Client: My target is the bacterial UPF0102 protein HRbin20_01499. What site is my nanobody modelled against?

Target sequence: MDRHSTGRRGEHLAEQFLLEQGYRIVTRNFRLGRHGEIDLIAYDGAALVFIEVKYRRTATYGTPEDAITAAKRRQLRRIAEGFLAITALEAREYRFDVIAIEEGADGSIAIRHWRNAFW

Starting nanobody: QVQLQESGGGLVQPGGSLRLSCAASGDLDSFNQIGWYRQAPGHQRELVAVKYSDGSTKYTESVKGRFTISRDNARKMVYLQMNSLKPEDTAVYYCNALTITYGRTPTTYIYYWGQGTQVTVSS

Consultant: A strand and the helix beside it. The binder's CDR3 loop pairs with that strand, its Thr107, Tyr109 and Tyr111 forming backbone hydrogen bonds with target His113, Ile111 and Ile109, respectively. Every structure and outcome here is computed, and none has been measured experimentally.

Client: Does mutating binder tyrosine 111 to asparagine enhance predicted affinity over the starting design?

Consultant: No, it is greatly diminished, so the starting design remains the current lead. Besides its backbone bond, binder Tyr111 rests against target Ile111. Small, polar asparagine probably cannot replace that hydrophobic surface, but the variant has no reliably predicted placement, so its contacts are unknown.

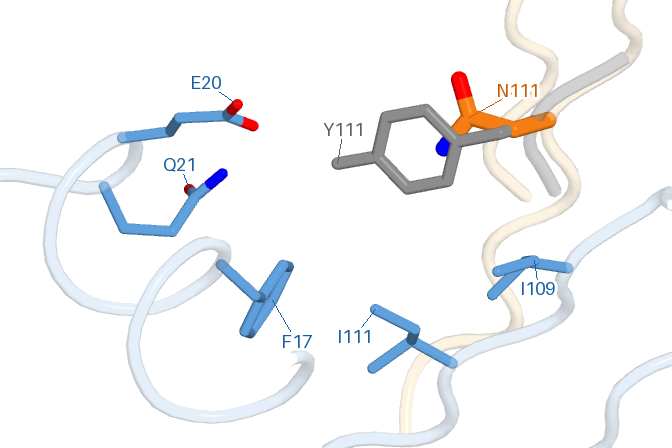
Tyrosine 111 (gray) to asparagine (orange), overlaid on the earlier design's pose, with target Phe17, Glu20, Gln21, Ile109 and Ile111 in blue. Here and below, any dashes link polar atoms that lie close in one sampled model; the text follows the consensus of the predictions, so the two can differ.

Client: How does proline 106 to tyrosine stack up against the current lead?

Consultant: Ahead in predicted binding, and it becomes the current lead. In CDR3, the proline lies against target Arg112, His113 and Trp114. Tyrosine keeps the arginine and tryptophan contacts, and their flat side chains plausibly suit an aromatic neighbour. Wider shifts may also matter: binder Tyr111 gains contact with target Phe17, while binder Thr105 and Tyr109 lose theirs with target Trp114 and Gln21, respectively.

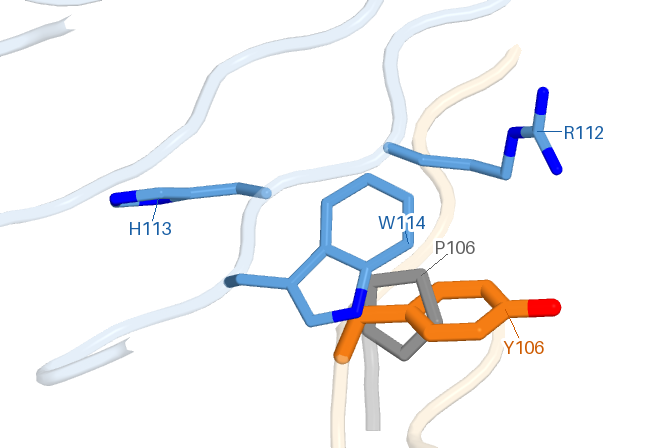
Proline 106 to tyrosine, beside target Arg112, His113 and Trp114.

Client: Does the isoleucine 34 to leucine variant retain less affinity than the current lead?

Consultant: No, it is predicted to retain about the same, and the mutation is not kept. Neither side chain at this CDR1 position touches the target consistently.

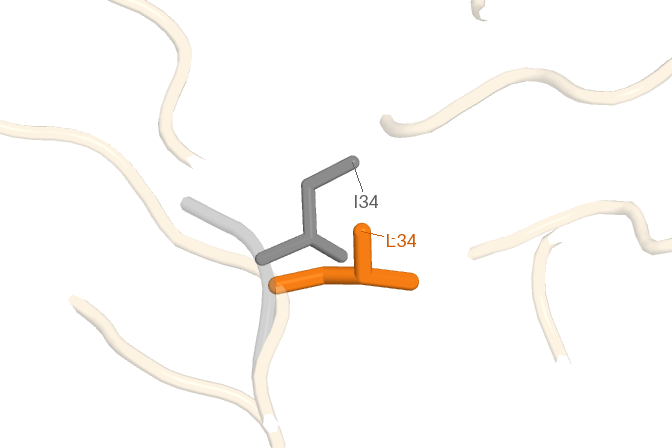
Isoleucine 34 to leucine, with no target residue near enough to draw.

Client: Is the isoleucine 110 to glutamate variant going to bind worse?

Consultant: Yes, worse by prediction, so the current lead stands. Binder Ile110, in CDR3, sits against target Ala110, whereas glutamate only grazes that residue and target Ile109. Binder Tyr111 gains contact with target Ile109, but the binder's framework Tyr37 loses a hydrogen bond to target Glu20. A charged group is probably a poor partner for alanine's methyl group.

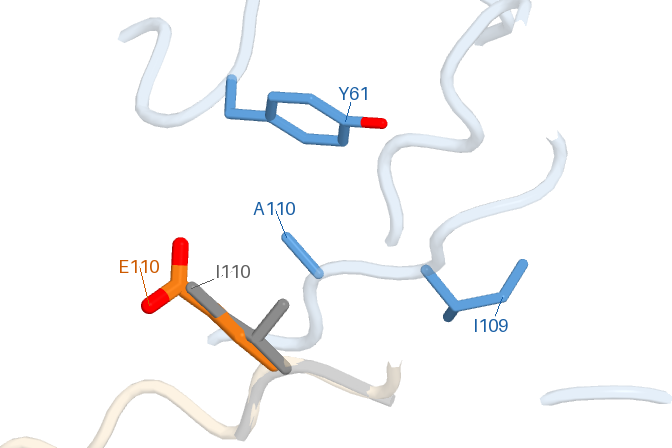
Isoleucine 110 to glutamate, near target Tyr61, Ile109 and Ala110.

Client: How would you sort serine 30 to arginine: stronger binder, weaker binder or no change?

Consultant: No real change is predicted, so serine stays. Even with arginine's long reach, this CDR1 position finds no steady partner on the target.

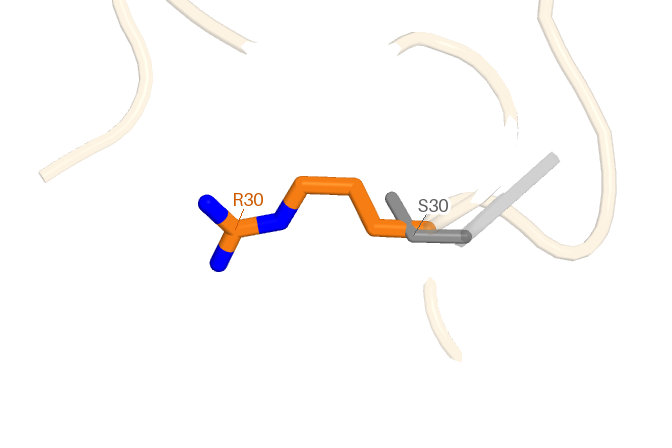
Serine 30 to arginine, with no target residue within drawing range.

Client: Does isoleucine 34 to valine enhance affinity?

Consultant: No, computed affinity is comparable, and isoleucine stays. Neither residue makes lasting contact with the target. A hydrogen bond appears elsewhere, between binder Gln44 and target His12, without evident benefit.

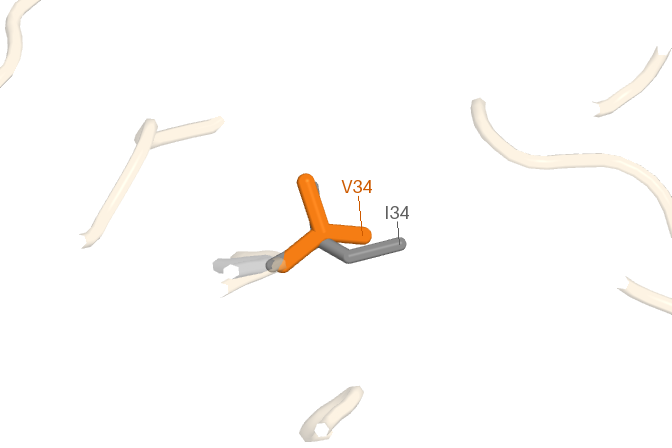
Isoleucine 34 to valine, with no target residue close enough to show.

Client: Where does isoleucine 110 to valine stand against the current lead?

Consultant: Roughly level in modelled binding, so it is not carried forward. Valine is a carbon smaller but still meets target Ala110. It shares isoleucine's hydrophobicity and its branching at the beta carbon, a shape that favors strands, which may explain the tolerance.

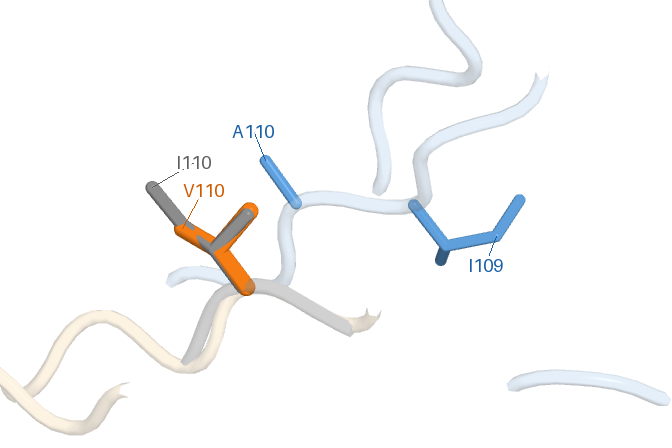
Isoleucine 110 to valine, alongside target Ile109 and Ala110.

Client: Does glutamine 33 to arginine leave the binder with less affinity?

Consultant: No, it is predicted to hold more, and this variant, which also carries Tyr106, becomes the current lead. The glutamine, in CDR1, has no steady target contact, while arginine forms a salt bridge with Glu20 on the target's helix. Its length and positive charge appear to add an anchor beside the paired strands.

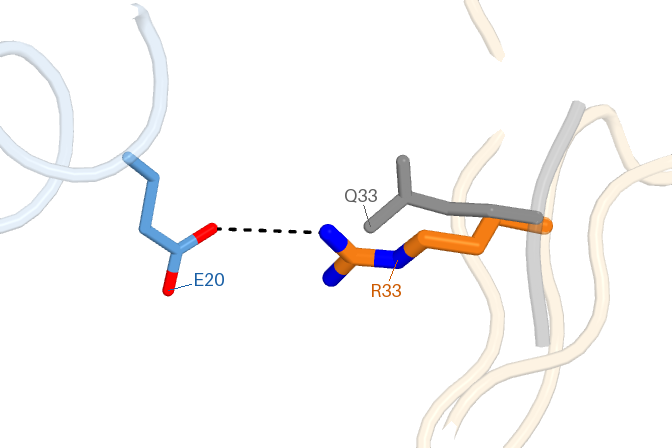
Glutamine 33 to arginine, with target Glu20.

Client: Will tyrosine 111 to leucine make binding worse?

Consultant: Yes, much worse in the predictions, so tyrosine stays. Leucine preserves the backbone bond to target Ile109 and leans on that residue, but lacks tyrosine's contact with target Phe17. Taken with the asparagine variant, this suggests that the position needs a large aromatic ring, and that hydrophobicity alone is insufficient.

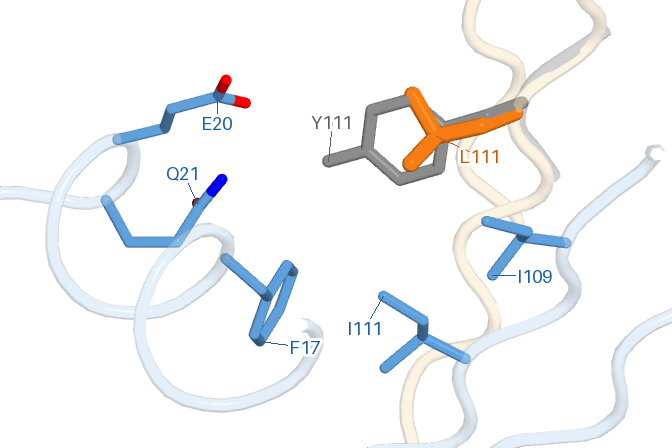
Tyrosine 111 to leucine, among target Phe17, Glu20, Gln21, Ile109 and Ile111.

Client: Which bin does serine 56 to threonine fall into: stronger, weaker or unchanged?

Consultant: Predicted binding is essentially unchanged, and the current lead stands. This CDR2 position has no stable contact with the target, with or without the extra methyl group.

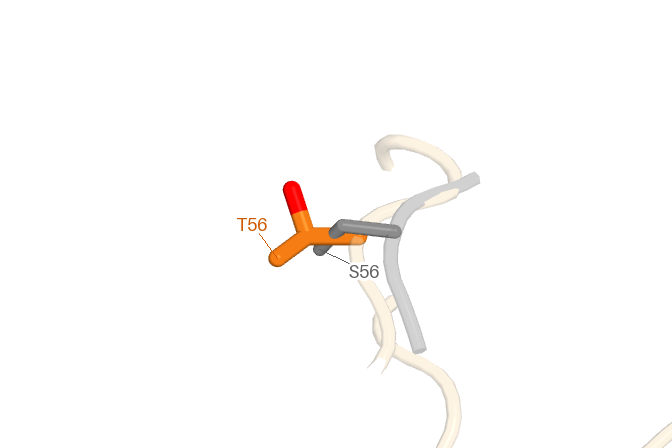
Serine 56 to threonine, with no target residue near enough to appear.

Client: Does the threonine 105 to tyrosine variant show enhanced affinity?

Consultant: No, its expected affinity is comparable, so threonine stays. This CDR3 threonine only brushes target His113, Trp114 and Arg115, and tyrosine brushes just the tryptophan. The ring apparently finds no surface to settle on.

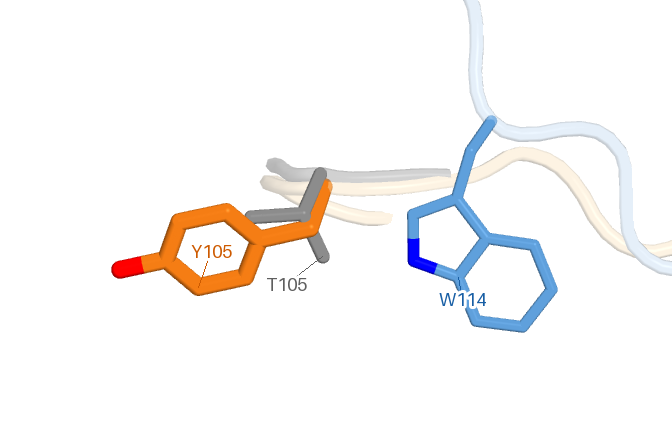
Threonine 105 to tyrosine, near target Trp114.

Client: How does isoleucine 110 to leucine compare with the current lead?

Consultant: It falls behind in predicted binding and is dropped. Both residues rest on target Ala110, so the contacts do not explain the loss. One inference fits all the substitutions here: valine keeps isoleucine's beta branching, while leucine and glutamate lack it and may support the strand less well.

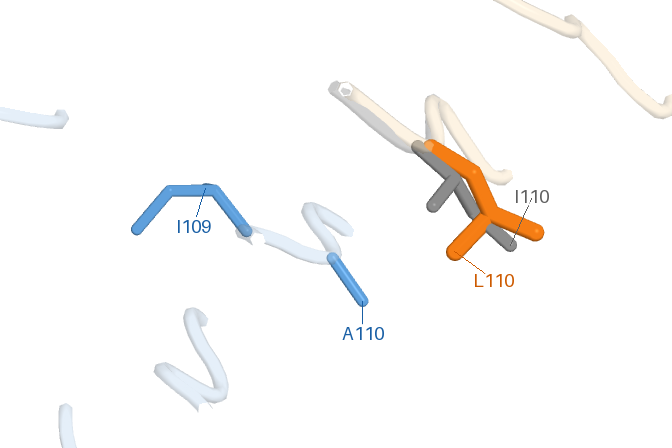
Isoleucine 110 to leucine, next to target Ile109 and Ala110.

Client: Does the tyrosine 112 to phenylalanine variant retain less affinity?

Consultant: No, computed affinity is about the same, and tyrosine stays. Either ring at this CDR3 position makes only glancing contact with target Ser108, so the hydroxyl seems dispensable.

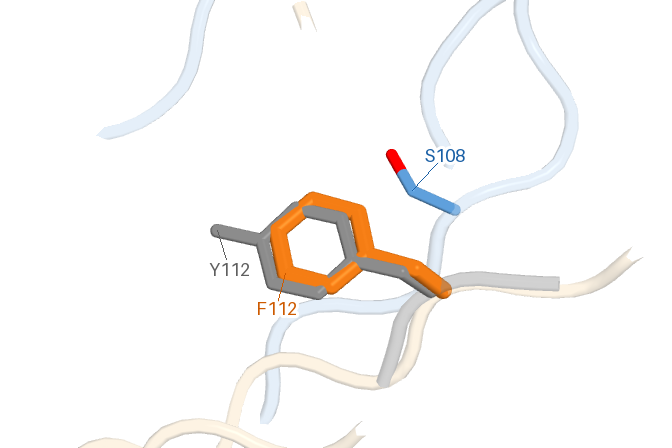
Tyrosine 112 to phenylalanine, beside target Ser108.

Client: Is arginine 33 to isoleucine going to weaken binding?

Consultant: Yes, predicted binding is far worse, so arginine stays. The salt bridge to target Glu20 disappears, and the shorter, uncharged isoleucine makes no steady target contact. Binder Tyr111 picks up a hydrogen bond to target Glu20 and contact with target Ile109, but these apparently cannot compensate.

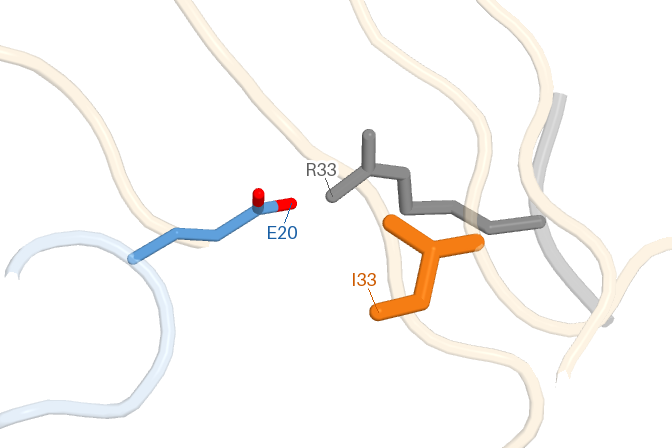
Arginine 33 to isoleucine, with target Glu20.

Client: Stronger, weaker or no change for threonine 105 to alanine?

Consultant: No appreciable change in modelled binding, so the current lead stands. Threonine's faint contacts with target His113, Trp114 and Arg115 shrink to a light touch on the tryptophan. With both larger and smaller replacements tolerated, this side chain probably contributes little.

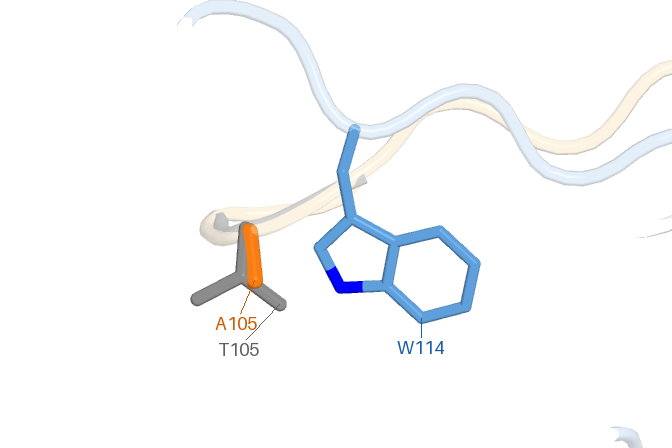
Threonine 105 to alanine, near target Trp114.

Client: Is affinity enhanced by mutating tyrosine 112 to glycine?

Consultant: No, it is predicted to fall sharply, and the mutation is discarded. The marginal contact with target Ser108 vanishes, while binder Tyr111 gains contact with target Ile109, which hardly explains so large a drop. Since phenylalanine is tolerated, the ring may support CDR3's own shape, which flexible glycine could loosen.

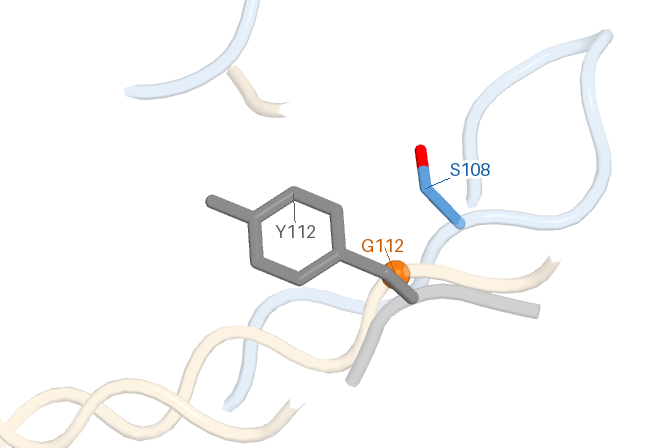
Tyrosine 112 to glycine, with target Ser108.

Client: How does arginine 33 to phenylalanine measure up to the current lead?

Consultant: Far behind in predicted binding, so arginine is retained. Phenylalanine gives up the salt bridge to target Glu20 without making a steady contact of its own, and binder Tyr37 loses its hydrogen bond to the same glutamate. As with isoleucine, hydrophobic bulk seems no substitute for positive charge.

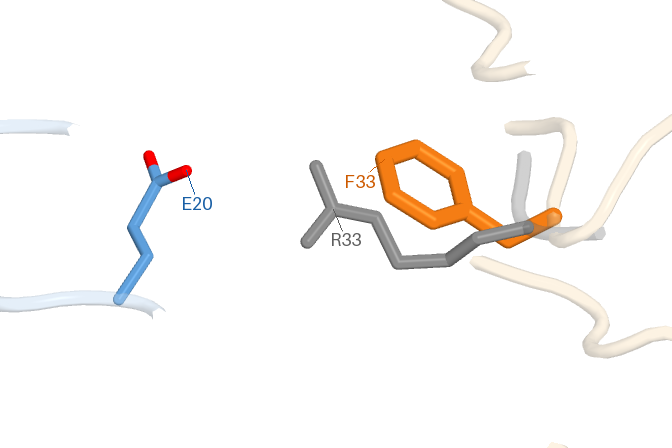
Arginine 33 to phenylalanine, with target Glu20.

Client: Which design comes out best overall?

Consultant: The one combining proline 106 to tyrosine with glutamine 33 to arginine. It is predicted to bind far better than the starting design, and its interface is modelled with confidence.

Its sequence: QVQLQESGGGLVQPGGSLRLSCAASGDLDSFNRIGWYRQAPGHQRELVAVKYSDGSTKYTESVKGRFTISRDNARKMVYLQMNSLKPEDTAVYYCNALTITYGRTYTTYIYYWGQGTQVTVSS

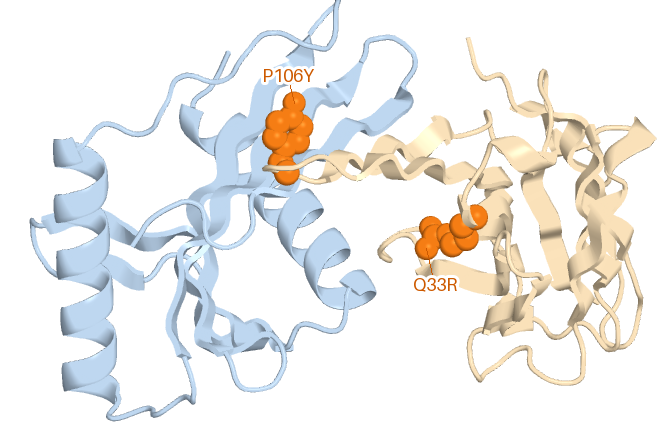
The whole final complex, with the target pale blue, the binder pale orange and the changed binder side chains, Arg33 and Tyr106, as orange spheres.

Client: So what does this target want from a binder?

Consultant: Along the target's strand, the predictions favor backbone pairing through binder Thr107, Tyr109 and Tyr111. Around those bonds, they favor binder Tyr106 against target Arg112 and Trp114, and a beta-branched hydrophobic residue, isoleucine or valine, at binder position 110 against target Ala110. Binder Thr108 also meets target Arg112.

At the helix, they favor the ring of binder Tyr111 against target Phe17, and a long, positive side chain, binder Arg33, facing target Glu20. Binder Tyr109 also covers target Phe17 and Gln21, while binder Tyr37 and Gln44 hydrogen bond to target Glu20 and Gln16, respectively, though no variant tests those three binder residues.

Binder positions 30, 34, 56 and 105 look indifferent to the mutations tried. The predictions argue against hydrophobic replacements at binder position 33, glutamate or leucine at 110, and removing the aromatic ring at either 111 or 112, even though the ring at 112 scarcely reaches the target.